Client: The target is a chemotaxis protein from Chromatium okenii, possibly just one domain, and the binder is a nanobody. How does the starting design sit?

Target: MFKFPDGTKQRIQSLSQPHESMTNVMLRAINLLERSIDQSIPINTELESTESISVNTRIDSIEASMTQIDKMFEDVLNQLAAMQASFAAFEVRLSAIEAGAVSELTSVKEVSLDVRLVAVAMKAAKKTNEEIQAYIGNATGKRFSFSFKQNLSNNLENWKRAADKQL

Starting nanobody: QVQLQESGGGLVQAGGSLRLSCAASGITISDQLLAWYRQTPGKQRERIAIIFGDGTTYYVDSVKGRFTISRDDAKNTMYLQMNSLIPEDTAVYYCNLLYLSGSSVTQFWGRGTQVTVSS

This is the structural model for those sequences.
Amino acid sequence: MFKFPDGTKQRIQSLSQPHESMTNVMLRAINLLERSIDQSIPINTELESTESISVNTRIDSIEASMTQIDKMFEDVLNQLAAMQASFAAFEVRLSAIEAGAVSELTSVKEVSLDVRLVAVAMKAAKKTNEEIQAYIGNATGKRFSFSFKQNLSNNLENWKRAADKQL
Amino acid sequence: QVQLQESGGGLVQAGGSLRLSCAASGITISDQLLAWYRQTPGKQRERIAIIFGDGTTYYVDSVKGRFTISRDDAKNTMYLQMNSLIPEDTAVYYCNLLYLSGSSVTQFWGRGTQVTVSS
């Protein structure tokens, strides 16, 4: 939000040219006001009256636009802060993937016997599939493929049956 | 303070039997994964028996048919019945608890009890 001295808002530029910035419109309005005060030249009452109404209408419109711009700027700053937080969280996840050589878990052979036994124990303790997947992911350093997620319950049953031979 | 306390170890003649107990305090064993391990000097600790919260058990081949793991959740205690002992069973036996909390697992160990099988 720009803060204007008293009287400046009354002298905002009356006409915008196709390539003219809002700053230039305001500067022209300010120069017109200063000339009226400094030169002691009387402004024609009839022309001044008509021009004053048009300038005041434009001042109100510019002030409304500036308020909208300030609100949009705050919204952009809030969105940027949210994006920075999301990017920071994403970078943490990416660094963990790169540092751990993280890949998708696509084969049961990639899961050690110890991890399988704990996963079966978690199922027997009625842990959710999400809890069991999180354990396996943390223990292997890998994430689950869609196929592996869909087959978790079957894999747990197979691991339970196989434990007697593989212990 | 969580503690696992083994008892029932000692000296036994070959062919004899021992019953090990592991009493847990400061934590409940219900639904948790329990195991017995053993270790001889200079070797890695070996898991020899497992019991799940649902009572399902598994054994390594060297103890199958001779050892029986069990649990009594009401007494907060795990057991290992060891029959037909041989000198190769001589080791320090450790109680192990894997505590399942959400997606996390916390491991607790007992101090161990010596089992010696004389020929």

Consultant: It lies against a mostly helical surface. All structures and binding effects here are computed predictions, with no experimental measurements behind them. Numbering is sequential along each chain; the residues we discuss from 114 upward are the target's, and lower numbers are the nanobody's.

The nanobody's Leu33, Ile50, Phe52, Leu100 and Val105 cover a nonpolar stretch of the target running from Leu117 to Met122. Around it, three salt bridges join nanobody to target: Arg47 to Asp114, Asp54 to Lys160, and Lys64 to Asp164. This design is our first reference.

Client: What does L100Q/S103N do in CDR3?

Consultant: The calculation strongly disfavors it. Leu100 rests on the target's Ala121 and Met122, and Ser103 meets Glu131, but the variant has no reliable placement. A polar glutamine probably suits that greasy patch poorly, though either substitution could be responsible.

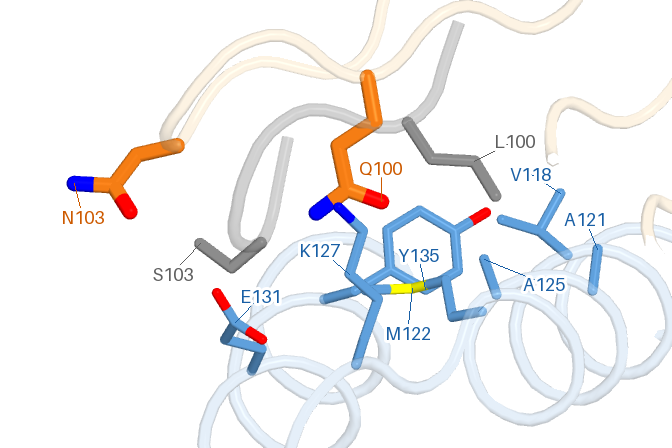
L100Q/S103N overlaid on the reference pose near the target's Ala121, Met122 and Glu131, with old side chains gray, new ones orange and target residues blue. Each close-up shows one of several predicted models, with close polar atoms joined by dashes; the text goes by what most predictions agree on, which may be fewer bonds.

Client: And Y58G, in CDR2?

Consultant: It scores above the reference and takes its place. Tyr58 hydrogen-bonds to the target's Lys160 backbone and lies against Ala163 and Asp164, whereas glycine only grazes Asp164 and Leu167. The nanobody shifts, however: Leu33 and Phe52 gain the target's Leu117, which Ile50 loses, and Phe52 also reaches Ala124. Removing the ring may let the nanobody settle better against the helix.

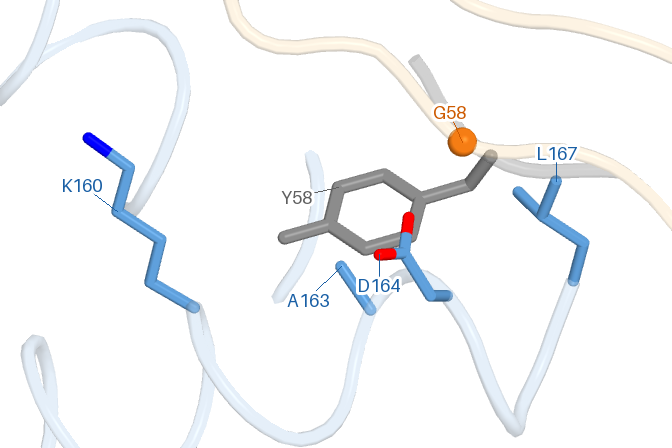
Y58G beside the target's Lys160, Ala163, Asp164 and Leu167.

Client: With Gly58 carried forward, what about S30K?

Consultant: The score is essentially unchanged, so Ser30 stays. Neither serine nor lysine makes a lasting target contact from this CDR1 position, which likely explains why the added charge matters so little.

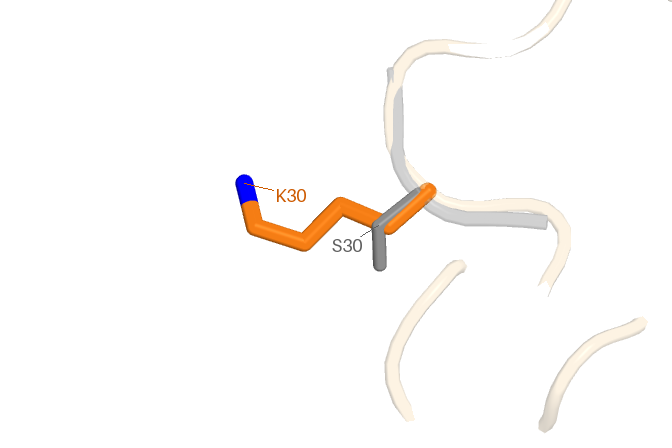
S30K, with no target residue near enough to draw.

Client: How does I50S/S103T compare?

Consultant: It scores below the reference. Ile50 in CDR2 leans on the target's Leu167, a contact the small, polar serine gives up. Thr103 keeps Glu131 but loses the Ala134 contact that serine now has. The pose shifts and Leu98 gains the target's Val118. Either loss could account for the drop.

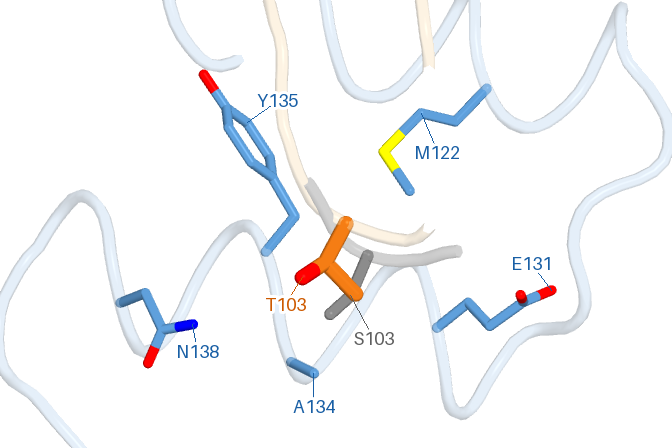
S103T near the target's Glu131, Ala134 and Tyr135.

Client: What happens with D54N/S101G?

Consultant: This pair is heavily disfavored, and no dependable pose emerges. Asp54 in CDR2 touches the target's Ala124 and pairs with Lys160, while Ser101 merely brushes Lys127. Asparagine removes the charge and glycine may loosen CDR3, but their effects cannot be separated.

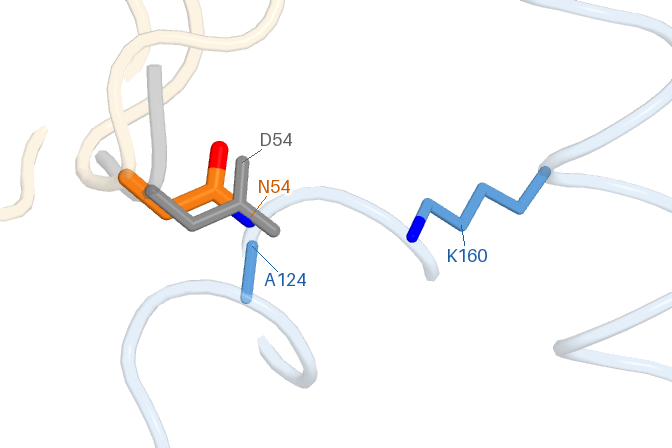
D54N beside the target's Ala124 and Lys160.

Client: And G102W on its own?

Consultant: It falls far below the reference, with no trustworthy placement. Gly102 in CDR3 skims the target's Met122, Lys127 and Glu131. I infer that the loop needs either glycine's small size or its backbone freedom here.

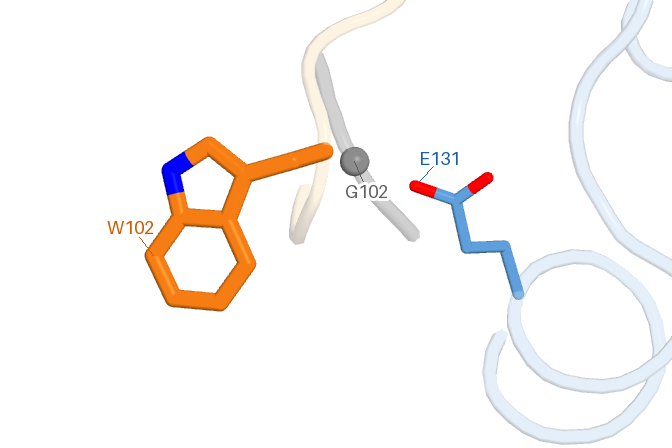
G102W overlaid on the reference pose beside the target's Glu131.

Client: What about D31I/I50V?

Consultant: The calculation rates it about level, so the reference stands. Ile31 meets the target's Ala125 as aspartate does, and Val50 keeps the nonpolar contact with Leu167. Added contacts from Lys64 to the target's Asp164 and from Leu98 to Val118 bring no net advantage.

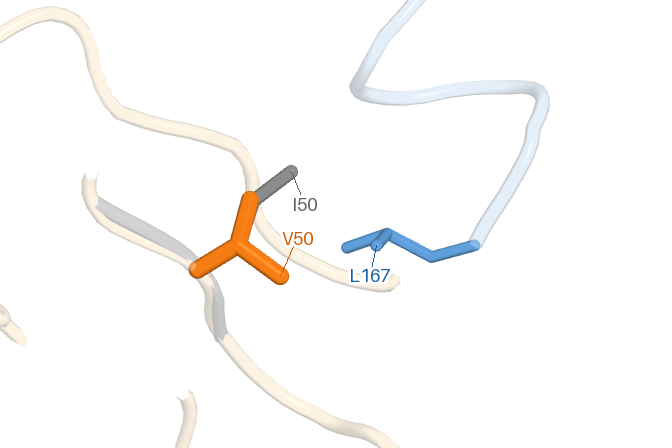
I50V beside the target's Leu167, with the old binder overlaid on the new pose.

Client: How does D54G/G102Y fare?

Consultant: It is strongly disfavored, and its position on the target is uncertain. Gly54 cannot form aspartate's salt bridge to the target's Lys160, and Tyr102 puts a ring where glycine sits close to Glu131. Given the tryptophan result, the tyrosine alone might be enough.

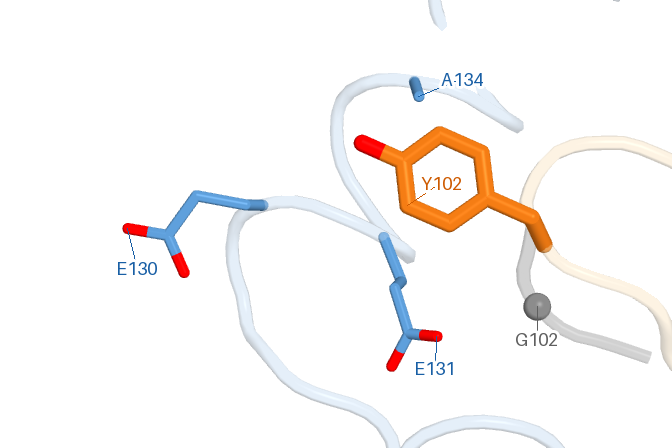
G102Y overlaid on the reference pose near the target's Glu130, Glu131 and Ala134.

Client: And D54V/G102L?

Consultant: This also scores far below the reference, without a credible pose. Valine offers no charge to the target's Lys160, and leucine, though not aromatic, still adds bulk at Gly102. The two share the possible blame.

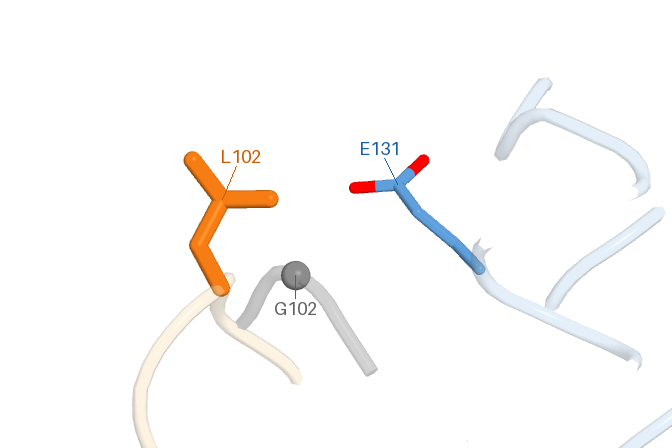
G102L overlaid on the reference pose beside the target's Glu131.

Client: What comes of D31E/D54Y?

Consultant: The calculation disfavors it. Glu31 has a fainter contact with the target's Ala125 than aspartate has. Tyr54 still meets Ala124 and Lys160, but without the salt bridge. Nearby, Leu33 trades the target's Leu117 for Val118, Phe52 loses Ala124, and Thr56 loses Lys160. The larger ring may disturb its neighbors' fit, though it is not tested alone.

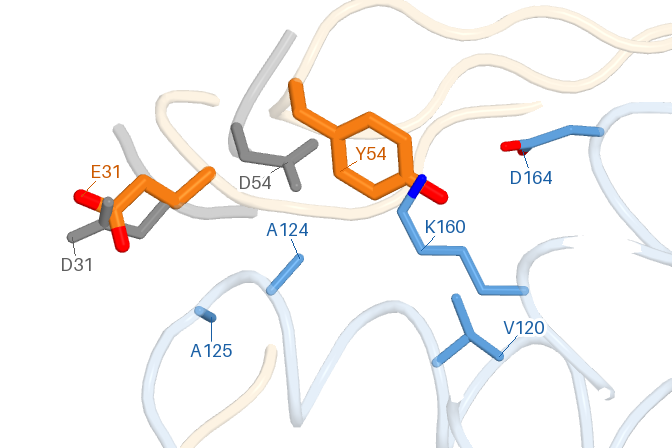
D31E/D54Y near the target's Ala124, Ala125 and Lys160.

Client: How about L100V/S103T?

Consultant: It lands far below the reference and cannot be placed reliably. Valine is nonpolar but may be too short to reach the target's Ala121 and Met122 as leucine does. Threonine also adds a branch beside Glu131 and Ala134, so the cause is unresolved.

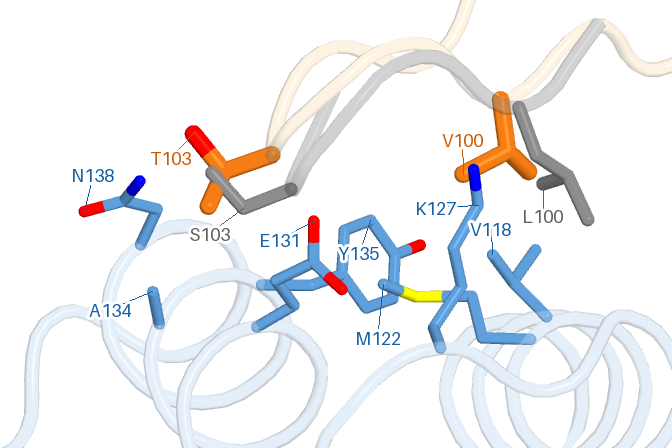
L100V/S103T overlaid on the reference pose near the target's Met122, Glu131 and Ala134.

Client: What does F52R/L98W do?

Consultant: It is strongly favored and becomes the reference. Leu98 in CDR3 hardly reaches the target's Val118, whereas tryptophan lies against both Val118 and Asp114. Phe52 covers Leu117, Val120, Ala121 and Ala124; arginine keeps only Val120 and Ala124. The broad indole plausibly fills unused space, but neither substitution can be credited separately.

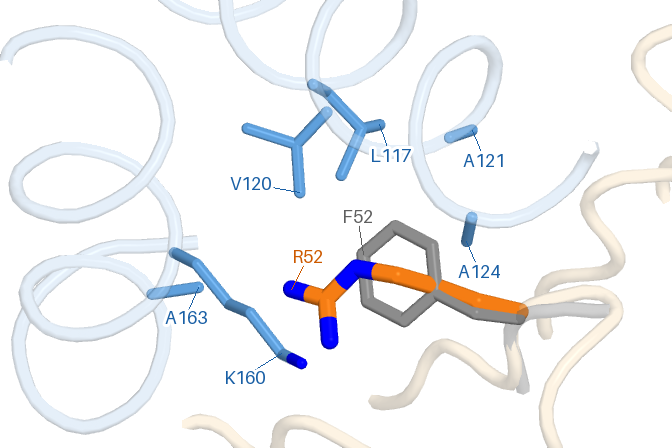
F52R among the target's Leu117, Val120, Ala121, Ala124 and Lys160.

Client: With Arg52 and Trp98 retained, what about G102E?

Consultant: It scores far below the new reference. Glutamate only grazes the target's Lys127 and Glu131, glycine's light contact with Met122 disappears, and the pose shifts, with Ser103 losing Glu131. Repulsion from Glu131 may contribute, but uncharged replacements also fare badly, suggesting a need for glycine itself.

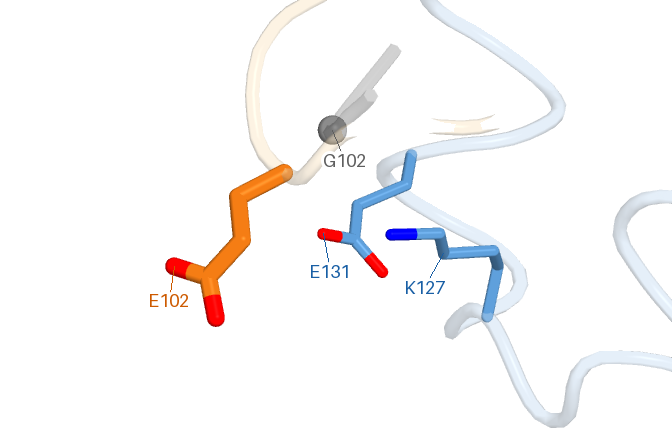
G102E beside the target's Lys127 and Glu131.

Client: And L33F/S103T?

Consultant: The calculation heavily disfavors it and finds no convincing pose. Leu33 in CDR1 fits against the target's Leu117 and Ala121, where phenylalanine may be too bulky. However, Thr103, replacing the serine against Glu131 and Ala134, appears only in disfavored pairs and could also be the cause.

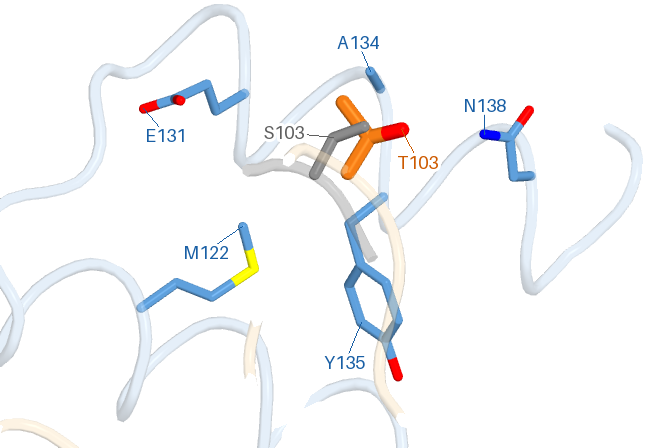
S103T overlaid on the reference pose near the target's Glu131, Ala134 and Tyr135.

Client: What about D54E?

Consultant: It scores below the reference. Asp54 now touches the target's Ala124 without bridging to Lys160. The longer glutamate keeps Ala124 and restores that bridge, but Leu33 loses the target's Leu117. The lost packing may outweigh the charge pair, so a salt bridge alone does not explain the preference for aspartate.

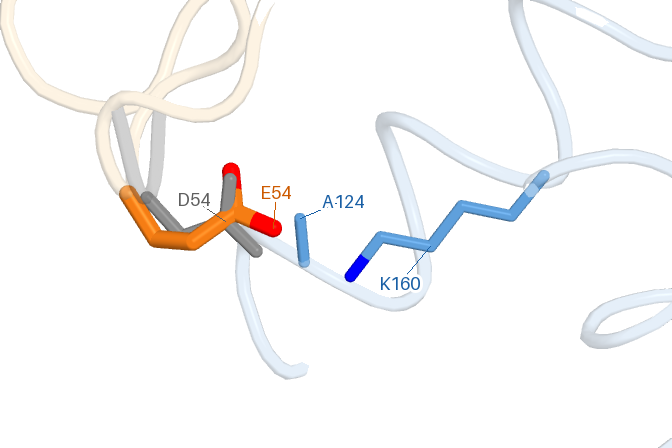
D54E beside the target's Ala124 and Lys160, with the old binder overlaid on the new pose.

Client: Which design comes out best overall?

Consultant: The one carrying F52R/Y58G/L98W. It scores far above the start, although its predicted interface is only moderately confident.

Final nanobody: QVQLQESGGGLVQAGGSLRLSCAASGITISDQLLAWYRQTPGKQRERIAIIRGDGTTGYVDSVKGRFTISRDDAKNTMYLQMNSLIPEDTAVYYCNLWYLSGSSVTQFWGRGTQVTVSS

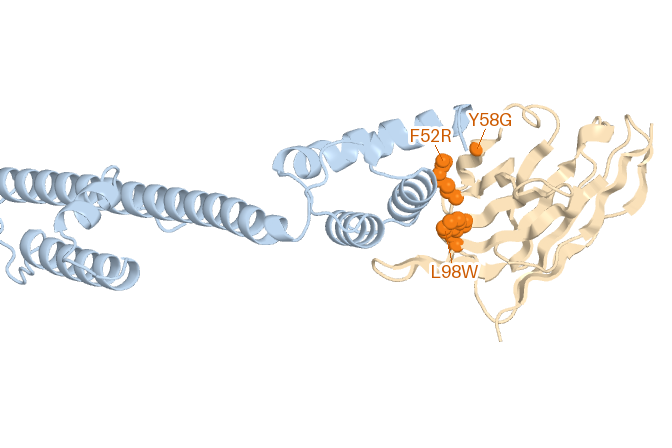
The whole final complex, with the target pale blue, the binder pale orange and side chains that differ from the start as orange spheres.

Client: So what does this target want from a binder?

Consultant: The predictions favor well-fitted nonpolar side chains along the target's Leu117 to Met122 stretch: Leu33 on Leu117 and Ala121, Leu100 on Ala121 and Met122, and Val105 on Val118 and Tyr135. They favor the large Trp98 over Asp114 and Val118, together with Arg52 along Val120 and Ala124. Nanobody position 50 appears to need a nonpolar group against Leu167, with valine tolerated, while Arg47 keeps its salt bridge to Asp114.

Elsewhere, they favor small residues: glycine over tyrosine at 58, aspartate over glutamate at 54, and above all glycine at 102. Ser103 and Leu100 are best kept, though that evidence comes only from paired substitutions, and positions 30 and 31 seem to offer little. Avoid adding a side chain at 102, making the nonpolar contacts polar, or gaining a salt bridge at the expense of packing against the helix.